Client: How does a binder grip a site made largely of loops, where glutamates and exposed backbone surround a few nonpolar side chains? The target is a DUF952 domain-containing protein from Euzebya, possibly just one domain of it.

Target sequence: MTAGPVIVHVIGRDEWAAVADVLAPASLEVEGFVHCADPDQVAGVIERYYADRDDLLLLQIDVGRVEAPIVREDTTGRGEAFPHVYGPIPRAAVVDVTPA

Starting minibinder, 88 residues: NFFDYLDEPFAERVRLLFEIARELVERGSKWARYFVRSLAKIIGRYREYLKENGELDPEADRAFDELYRRLKNAKDDEEIRKIFEEYL

Co-folded model of the target and the binder:
């Protein structure tokens, strides 16, 4: 039961269904990293960016299975830093999937 | 100086990312070039932001273009190391 730290990625159900071996959302190509959140940041992320969506899943990602660099950054200027993953995330790093 | 074209929050972010890239190179990480390509994307997006806001003069544009091209086209750790030595 005890696991290392986890980070959370918010994804649509259809997008998750299309993931095969690696999670590589469009942000990886467009922005250079995958957007994630620590567990205590998720509610704020949903409220701020996803308030009108009902098709979202929360991917619990085992940090120990992520090989790409994880950098905590405040890119919005709101004084809150979020974990950004600078590379694709193995599907095997997703240890739980729950509805948002 | 390239950082003179950046607002302070972004300059601080870029310095951090450059330090991380240098550390990845020093330890021989396979993620060094991937990270550097992410840096190129981040630099390119900031360049477009300045352009959209009418804040990108020709000298700044050339500086961004030069850094972008070097980051995007770096073929090995030695080239990456030289870029960060020149900018850090």
């Amino acid at each position: 039961m005890t696991a290392g730290p986890v980070i959370v990625h918010v994804i649509g159900r259809d997008e998750w269904a299309a993931v095969a071996d690696v999670l590589a959302p469009a942000s990886l190509e467009v922005e250079g990293f995958v957007h994630c959140a620590d567990p205590d940041q998720v509610a704020g992320v949903i409220e701020r960016y996803y308030a009108d969506r009902d098709d979202l899943l929360l991917l619990q990602i085992d940090v120990g299975r992520v090989e790409a660099p994880i950098v905590r950054e405040d890119t919005t200027g709101r004084g809150e830093a979020f974990p950004h993953v600078y590379g694709p995330i193995p599907r095997a790093a997703v240890v739980d999937v729950t509805p948002a | 100086n390239f950082f003179d074209y950046l607002d302070e929050p972004f300059a601080e972010r870029v310095r951090l990312l450059f330090e991380i890239a240098r550390e990845l190179v020093e330890r021989g990480s396979k993620w060094a070039r991937y990270f550097v390509r992410s840096l190129a994307k981040i630099i390119g997006r900031y360049r477009e932001y300045l352009k959209e806001n009418g804040e990108l003069d020709p000298e700044a544009d050339r500086a961004f273009d030069e850094l972008y091209r070097r980051l995007k086209n770096a073929k090995d750790d030695e080239e990456i190391r030289k870029i960060f030595e020149e900018y850090l």

Consultant: It has to cover the nonpolar patches while giving nearby charged and polar groups suitable partners. All structures and binding effects here come from prediction, not measurement.

Client: Take F35Y+K41R. In the binder's second helix, Phe35 rests on target Pro69 and Tyr86, while Lys41 forms a salt bridge with target Glu29 and a hydrogen bond to the Leu28 backbone.

Consultant: This design is predicted to bind far worse than the start, and it has no reliable placement. The added hydroxyl may suit that nonpolar patch poorly, but the two replacements cannot be separated.

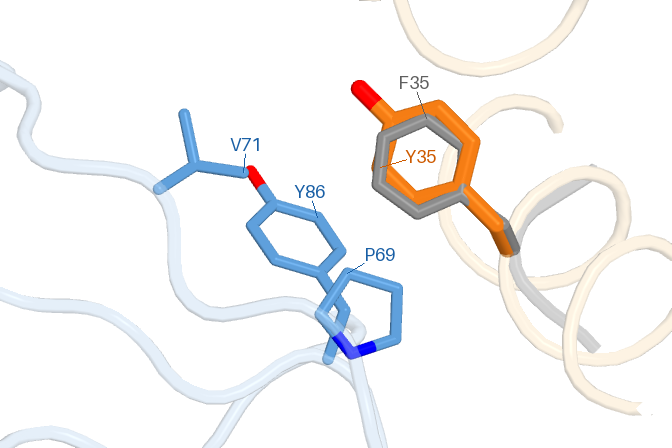
F35Y overlaid on the parent's pose near target Pro69, Val71 and Tyr86, with the old side chain gray, the new one orange and target residues blue. In every panel, a dashed line is a polar contact in that particular model; the text follows the consensus of the predictions, so the two can differ.

Client: What about R13K+K30H? Arg13, in the first helix, pairs with target Glu73, touches Thr75 and hydrogen-bonds to Tyr86. The binder's loop residue Lys30 pairs with target Glu67.

Consultant: It is a far poorer predicted binder, with an uncertain pose. Lysine probably cannot reproduce arginine's spread of hydrogen bonds, and mostly neutral histidine is a weak partner for glutamate.

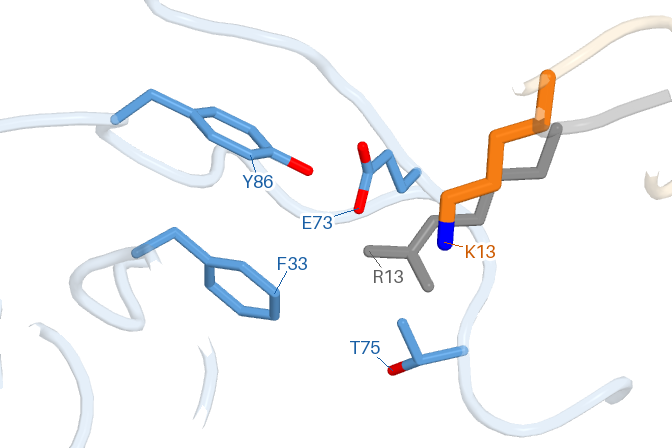
R13K beside target Glu73, Thr75 and Tyr86.

Client: And L24M+F35M+R45Y? Leu24, in the first helix, shares target Pro69 with Phe35. Arg45, in the second, lies against target Val30 and Glu31.

Consultant: These are predicted to diminish binding greatly. Both methionines keep the old contacts, but Tyr45 finds no steady partner, Arg13 leaves target Thr75, and Lys41 loses its backbone hydrogen bond. The fit seems to loosen in several places.

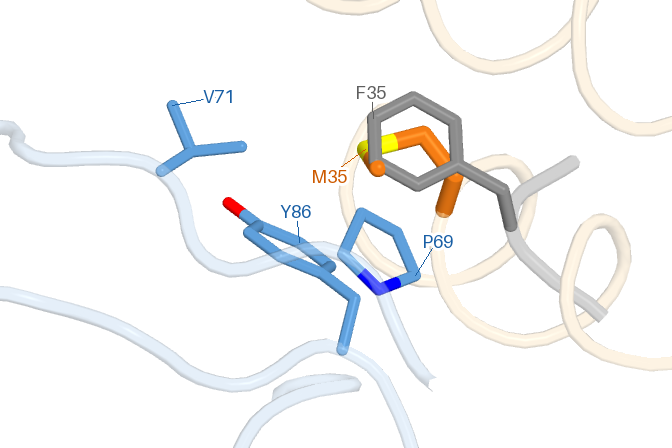
F35M beside target Pro69, Val71 and Tyr86.

Client: How does I20E+F35V fare? Ile20, in the first helix, touches target Val71, close to Phe35's patch.

Consultant: It is predicted to bind much worse. Glu20 still meets Val71, likely a poor neighbour for a charge, and Val35 reaches only Pro69. Binder Leu16 and Leu17 gain contact with Val71, but Leu24's contact and Lys30's salt bridge disappear.

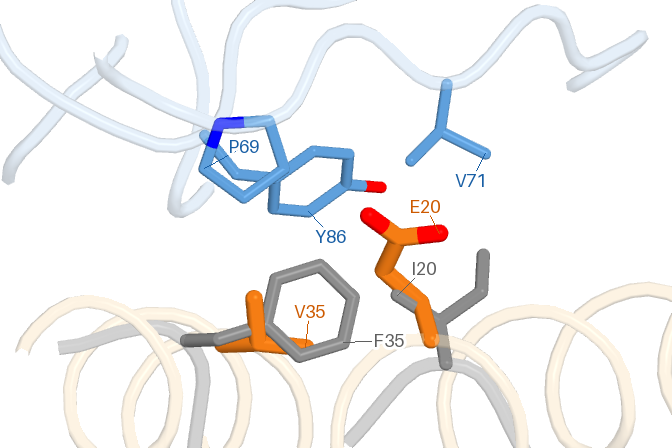
F35V and I20E near target Pro69, Val71 and Tyr86.

Client: Consider Y34R+E55L+D65L. Tyr34, in the second helix, covers target Leu28, Tyr86, Gly87 and Pro88. Binder Glu55, in a loop, and Asp65, in the third helix, have no lasting target contact.

Consultant: This is a better predicted binder and becomes the parent sequence. Arg34 touches only Pro88, neither leucine engages the target, and Lys41 loses its backbone hydrogen bond, so contacts don't explain the gain. Together the replacements make the binder more positive, which may suit an acidic site.

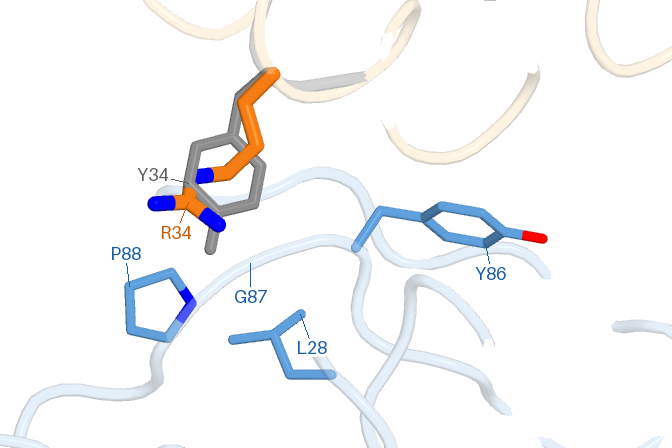
Y34R near target Leu28, Tyr86, Gly87 and Pro88.

Client: From that parent, what does L16F+I42V+R45F do? Leu16, in the first helix, grazes target Val71. Ile42, in the second, rests on target Tyr86, and Arg45 on Val30 and Glu31.

Consultant: It is predicted to diminish binding sharply. Phe16 settles against Val71 and Phe45 keeps the old neighbours, but Val42 only skims Tyr86 and Glu31. Binder Leu24 and Phe35 also lose contacts. Thinner cover on Tyr86 and a nonpolar ring beside Glu31 may both contribute.

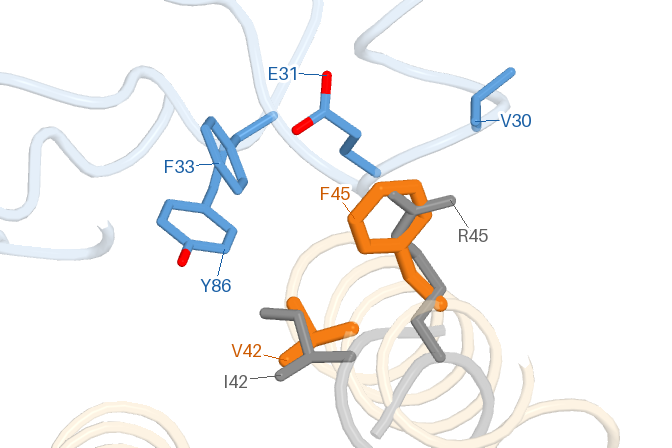
R45F and I42V near target Val30, Glu31 and Tyr86.

Client: And N1S+K41V? Asn1, at the binder's tip, has no steady partner, and Lys41 now simply leans on target Glu29.

Consultant: The pair is predicted to boost binding, so it is carried into the parent sequence. Val41 sits against target Glu31 and Gly32, while Ser1 remains unengaged. A compact side chain plausibly fits this stretch more closely, though valine's effect isn't isolated.

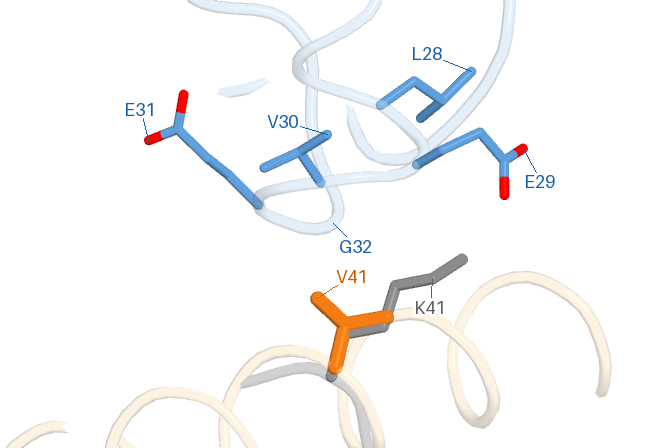
K41V beside target Glu29, Glu31 and Gly32.

Client: What happens with I20D+W31E? Ile20 covers target Val71. Trp31, in the second helix, spans target Glu67, Ala68, Pro69 and Pro88 and hydrogen-bonds to the Glu67 backbone.

Consultant: The design is predicted to bind far worse, and no dependable pose emerges. It likely suffers from trading nonpolar surface for negative charges on an already acidic site.

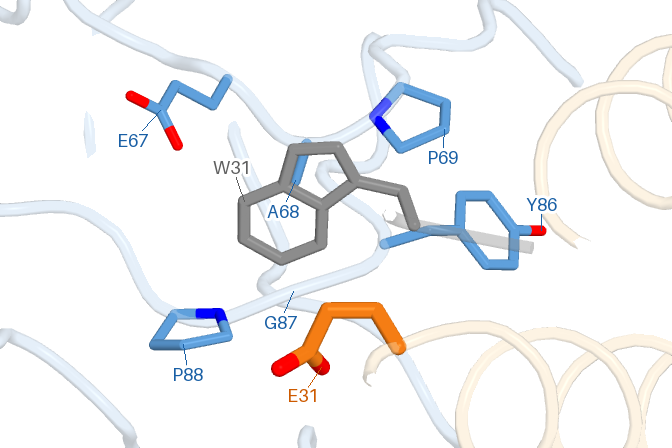
W31E near target Glu67, Ala68, Pro69 and Pro88.

Client: How about K30R+R45N? Lys30 pairs with target Glu67. In this parent, Arg45 hydrogen-bonds to the target's Val30 backbone and touches Glu31.

Consultant: It is predicted to bind about equally well, so the parent stays. Arg30 retains the salt bridge and Asn45 the hydrogen bond, although Trp31 loses its own hydrogen bond and Phe35 leaves target Val71. Each new residue apparently does the old one's main job.

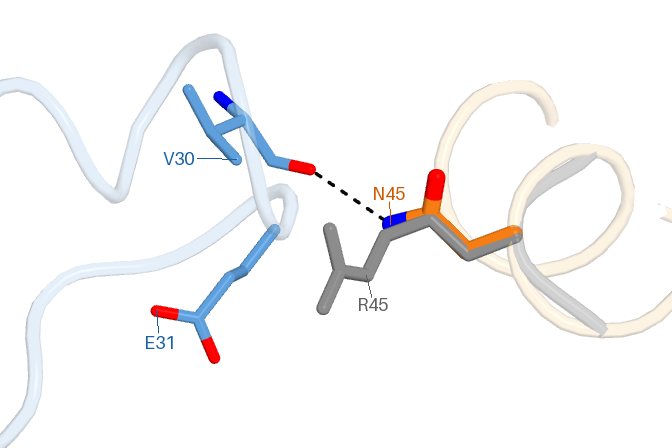
R45N beside target Val30 and Glu31.

Client: And F35L+R45N+K51R? Phe35 now spans target Pro69, Val71 and Tyr86, and Arg45 holds the Val30 backbone. Binder Lys51, in the second helix, has no regular contact.

Consultant: Predicted binding is essentially unchanged, and nothing is adopted. Asn45 keeps its bond and Arg51 stays free. Leu35 touches only Tyr86, and Leu24 leaves Pro69. In possible compensation, binder Leu17 reaches target Val71 and Arg34 pairs with target Glu29.

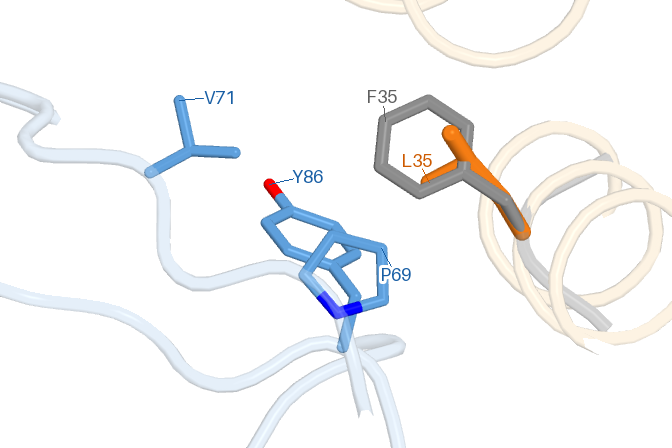
F35L near target Pro69, Val71 and Tyr86.

Client: What of R13E+F35I+I42M? All three original residues contact target Tyr86, and Arg13 also has its salt bridge to Glu73.

Consultant: That makes a much poorer predicted binder. Glu13 puts a negative charge beside target Glu73, so repulsion is a likely cause. Ile35 keeps Pro69 and Tyr86 but misses Val71, and Met42 only brushes the target.

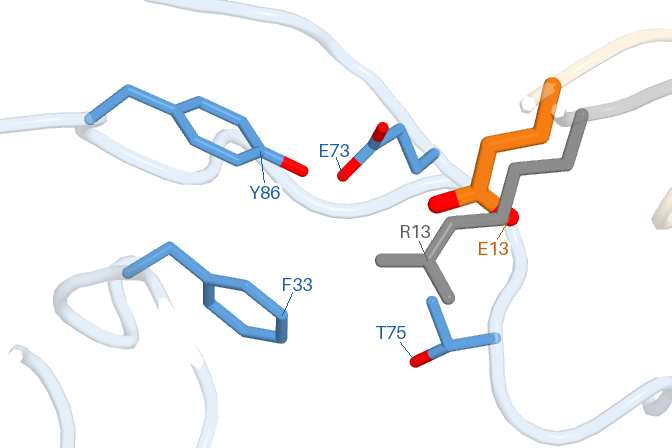
R13E beside target Glu73, Thr75 and Tyr86.

Client: Suppose we take R13F+L17Y+K30R. Arg13 and Lys30 pair with target Glu73 and Glu67, and Leu17, in the first helix, rests on target Tyr86.

Consultant: This is predicted to bind far worse, with no trustworthy placement. Since Arg30 is tolerated in an earlier design, suspicion falls on the rings. Phe13 cannot form arginine's polar bonds, and Tyr17 may crowd Tyr86.

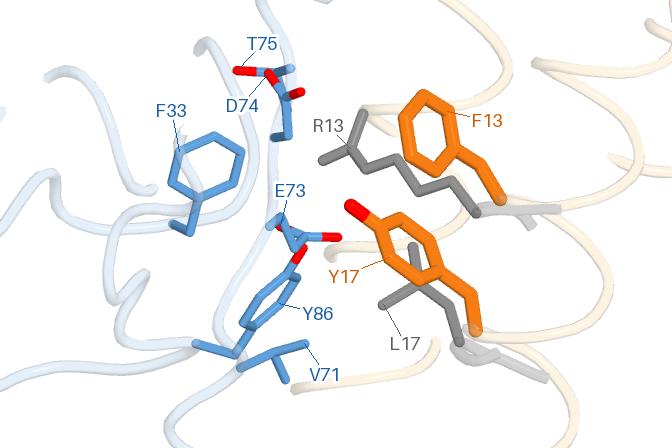
R13F and L17Y overlaid on the parent's pose near target Val71, Glu73, Thr75 and Tyr86.

Client: What about F35L+L67I? Phe35 covers target Pro69, Val71 and Tyr86, while the binder's Leu67, in the third helix, has no steady contact.

Consultant: It is a comparable predicted binder, and the parent is kept. Ile67 stays off the target. Again Leu35 holds only Tyr86, Leu24 leaves Pro69 and Leu17 picks up Val71, suggesting that the nonpolar cluster can rearrange around leucine.

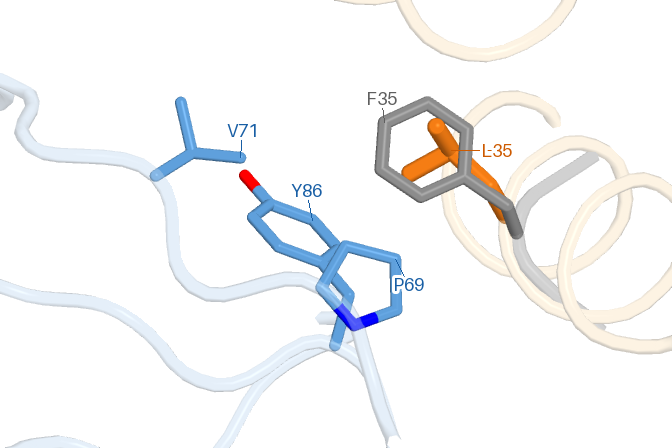
F35L beside target Pro69, Val71 and Tyr86.

Client: And R13T+L17V+L24I, all in the first helix? Arg13 engages target Glu73, Thr75 and Tyr86, Leu17 touches Tyr86, and Leu24 touches Pro69.

Consultant: They are predicted to diminish binding severely, leaving the pose unresolved. Threonine lacks arginine's reach and charge, and three beta-branched residues may also weaken the helix.

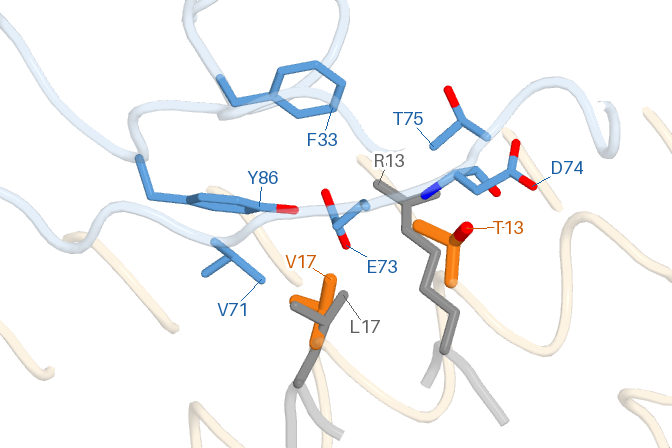
R13T and L17V overlaid on the parent's pose near target Val71, Glu73, Thr75 and Tyr86.

Client: How does R34F+S38W+R45F compare? Along the second helix, Arg34, Ser38 and Arg45 hydrogen-bond to the backbone of target Leu28, Gly32 and Val30, respectively. Ser38 also touches Tyr86.

Consultant: It is a far poorer predicted binder, without a credible pose. Phenylalanine side chains cannot make those bonds, and tryptophan is probably too large for serine's space.

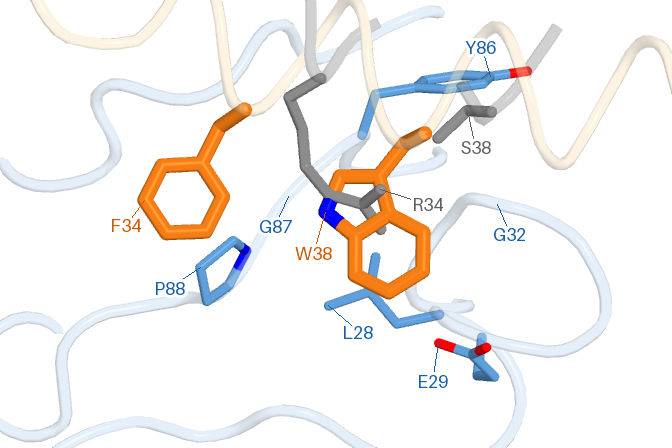
S38W and R34F near target Leu28, Gly32 and Tyr86.

Client: Consider L16M+L17F+V41I. Leu16 skims target Val71, Leu17 meets Tyr86, and Val41 sits against Glu31 and Gly32.

Consultant: This is predicted to bind worse. Met16 rests on Val71, Phe17 keeps Tyr86, Ile41 adds target Glu29, and binder Arg37 gains a salt bridge there. However, Arg13 no longer lies snugly against Glu73 and Thr75, and Phe35 leaves Val71. The extra bulk may displace more useful contacts.

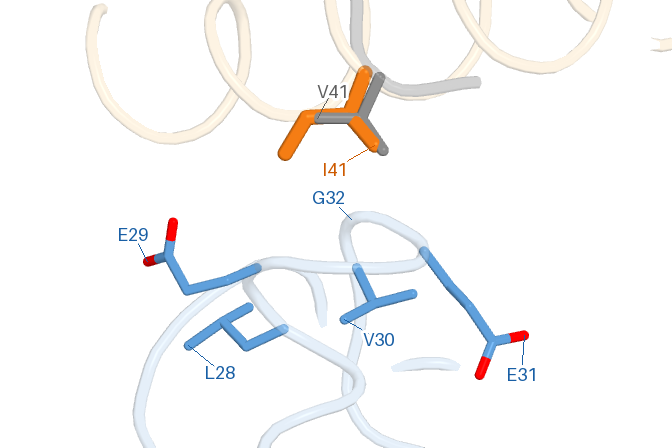
V41I beside target Glu29, Glu31 and Gly32.

Client: And R45N+A74V? Arg45 bonds to the target's Val30 backbone and touches Glu31. Binder Ala74, in a loop, has no steady partner.

Consultant: The design is predicted to bind about the same, so the parent stands. Asn45 preserves the hydrogen bond without the Glu31 contact, and Val74 stays unengaged. A positive charge seems unnecessary at position 45.

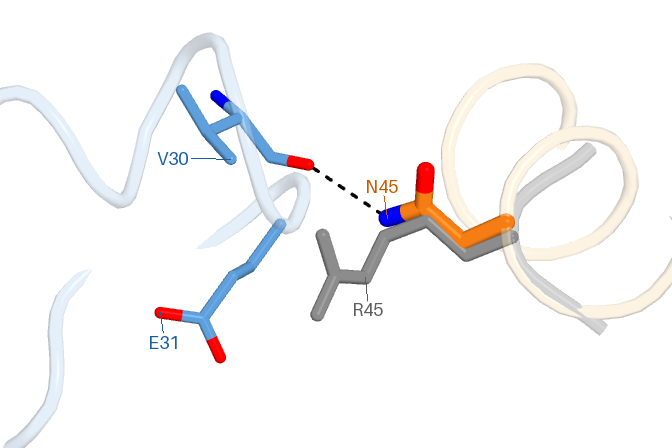
R45N next to target Val30 and Glu31.

Client: What does F35Q+R45Y do? Phe35 lies on target Pro69, Val71 and Tyr86, and Arg45 on Val30 and Glu31.

Consultant: It is predicted to diminish binding greatly, and its placement is unreliable. Polar glutamine probably suits the nonpolar patch badly, while tyrosine may be unable to make the backbone bond.

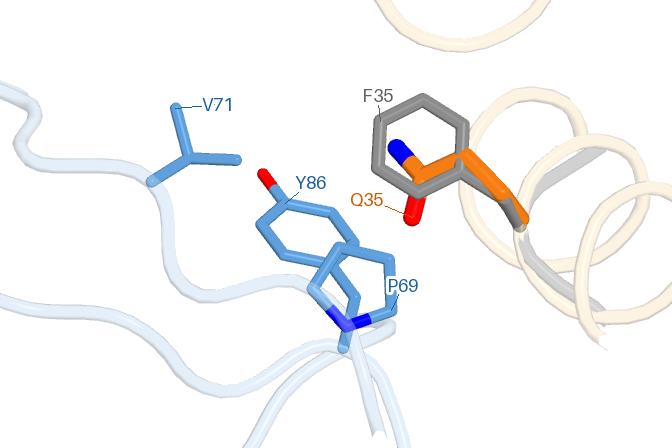
F35Q overlaid on the parent's pose near target Pro69, Val71 and Tyr86.

Client: Which design comes out best overall?

Consultant: The one carrying N1S+Y34R+K41V+E55L+D65L. It is predicted to bind far better than the start, with a confidently modelled interface.

Its sequence: SFFDYLDEPFAERVRLLFEIARELVERGSKWARRFVRSLAVIIGRYREYLKENGLLDPEADRAFLELYRRLKNAKDDEEIRKIFEEYL

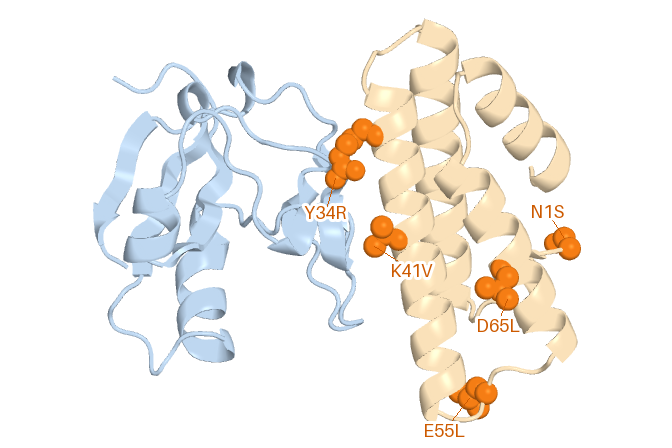
The final complex, with the target pale blue, the binder pale orange and side chains that differ from the start as orange spheres.

Client: So what does this target want from a binder?

Consultant: The predictions favor a nonpolar centre with polar anchors around it. Binder Leu17, Ile20, Leu24, Trp31, Phe35 and Ile42 cover target Pro69, Val71, Tyr86 and Pro88, with leucine also tolerated at 35. Arg13 pairs with target Glu73 and bonds to Tyr86, while lysine or arginine at 30 meets target Glu67. Arg34, a small Ser38, and arginine or asparagine at 45 hydrogen-bond to the target backbone, with compact Val41 alongside.

The predictions disfavor replacing Arg13, acids at 20 or 31, polar groups at 35, and aromatic rings at 38 or 45. Those replacements all come in combinations, so their individual costs remain inferences.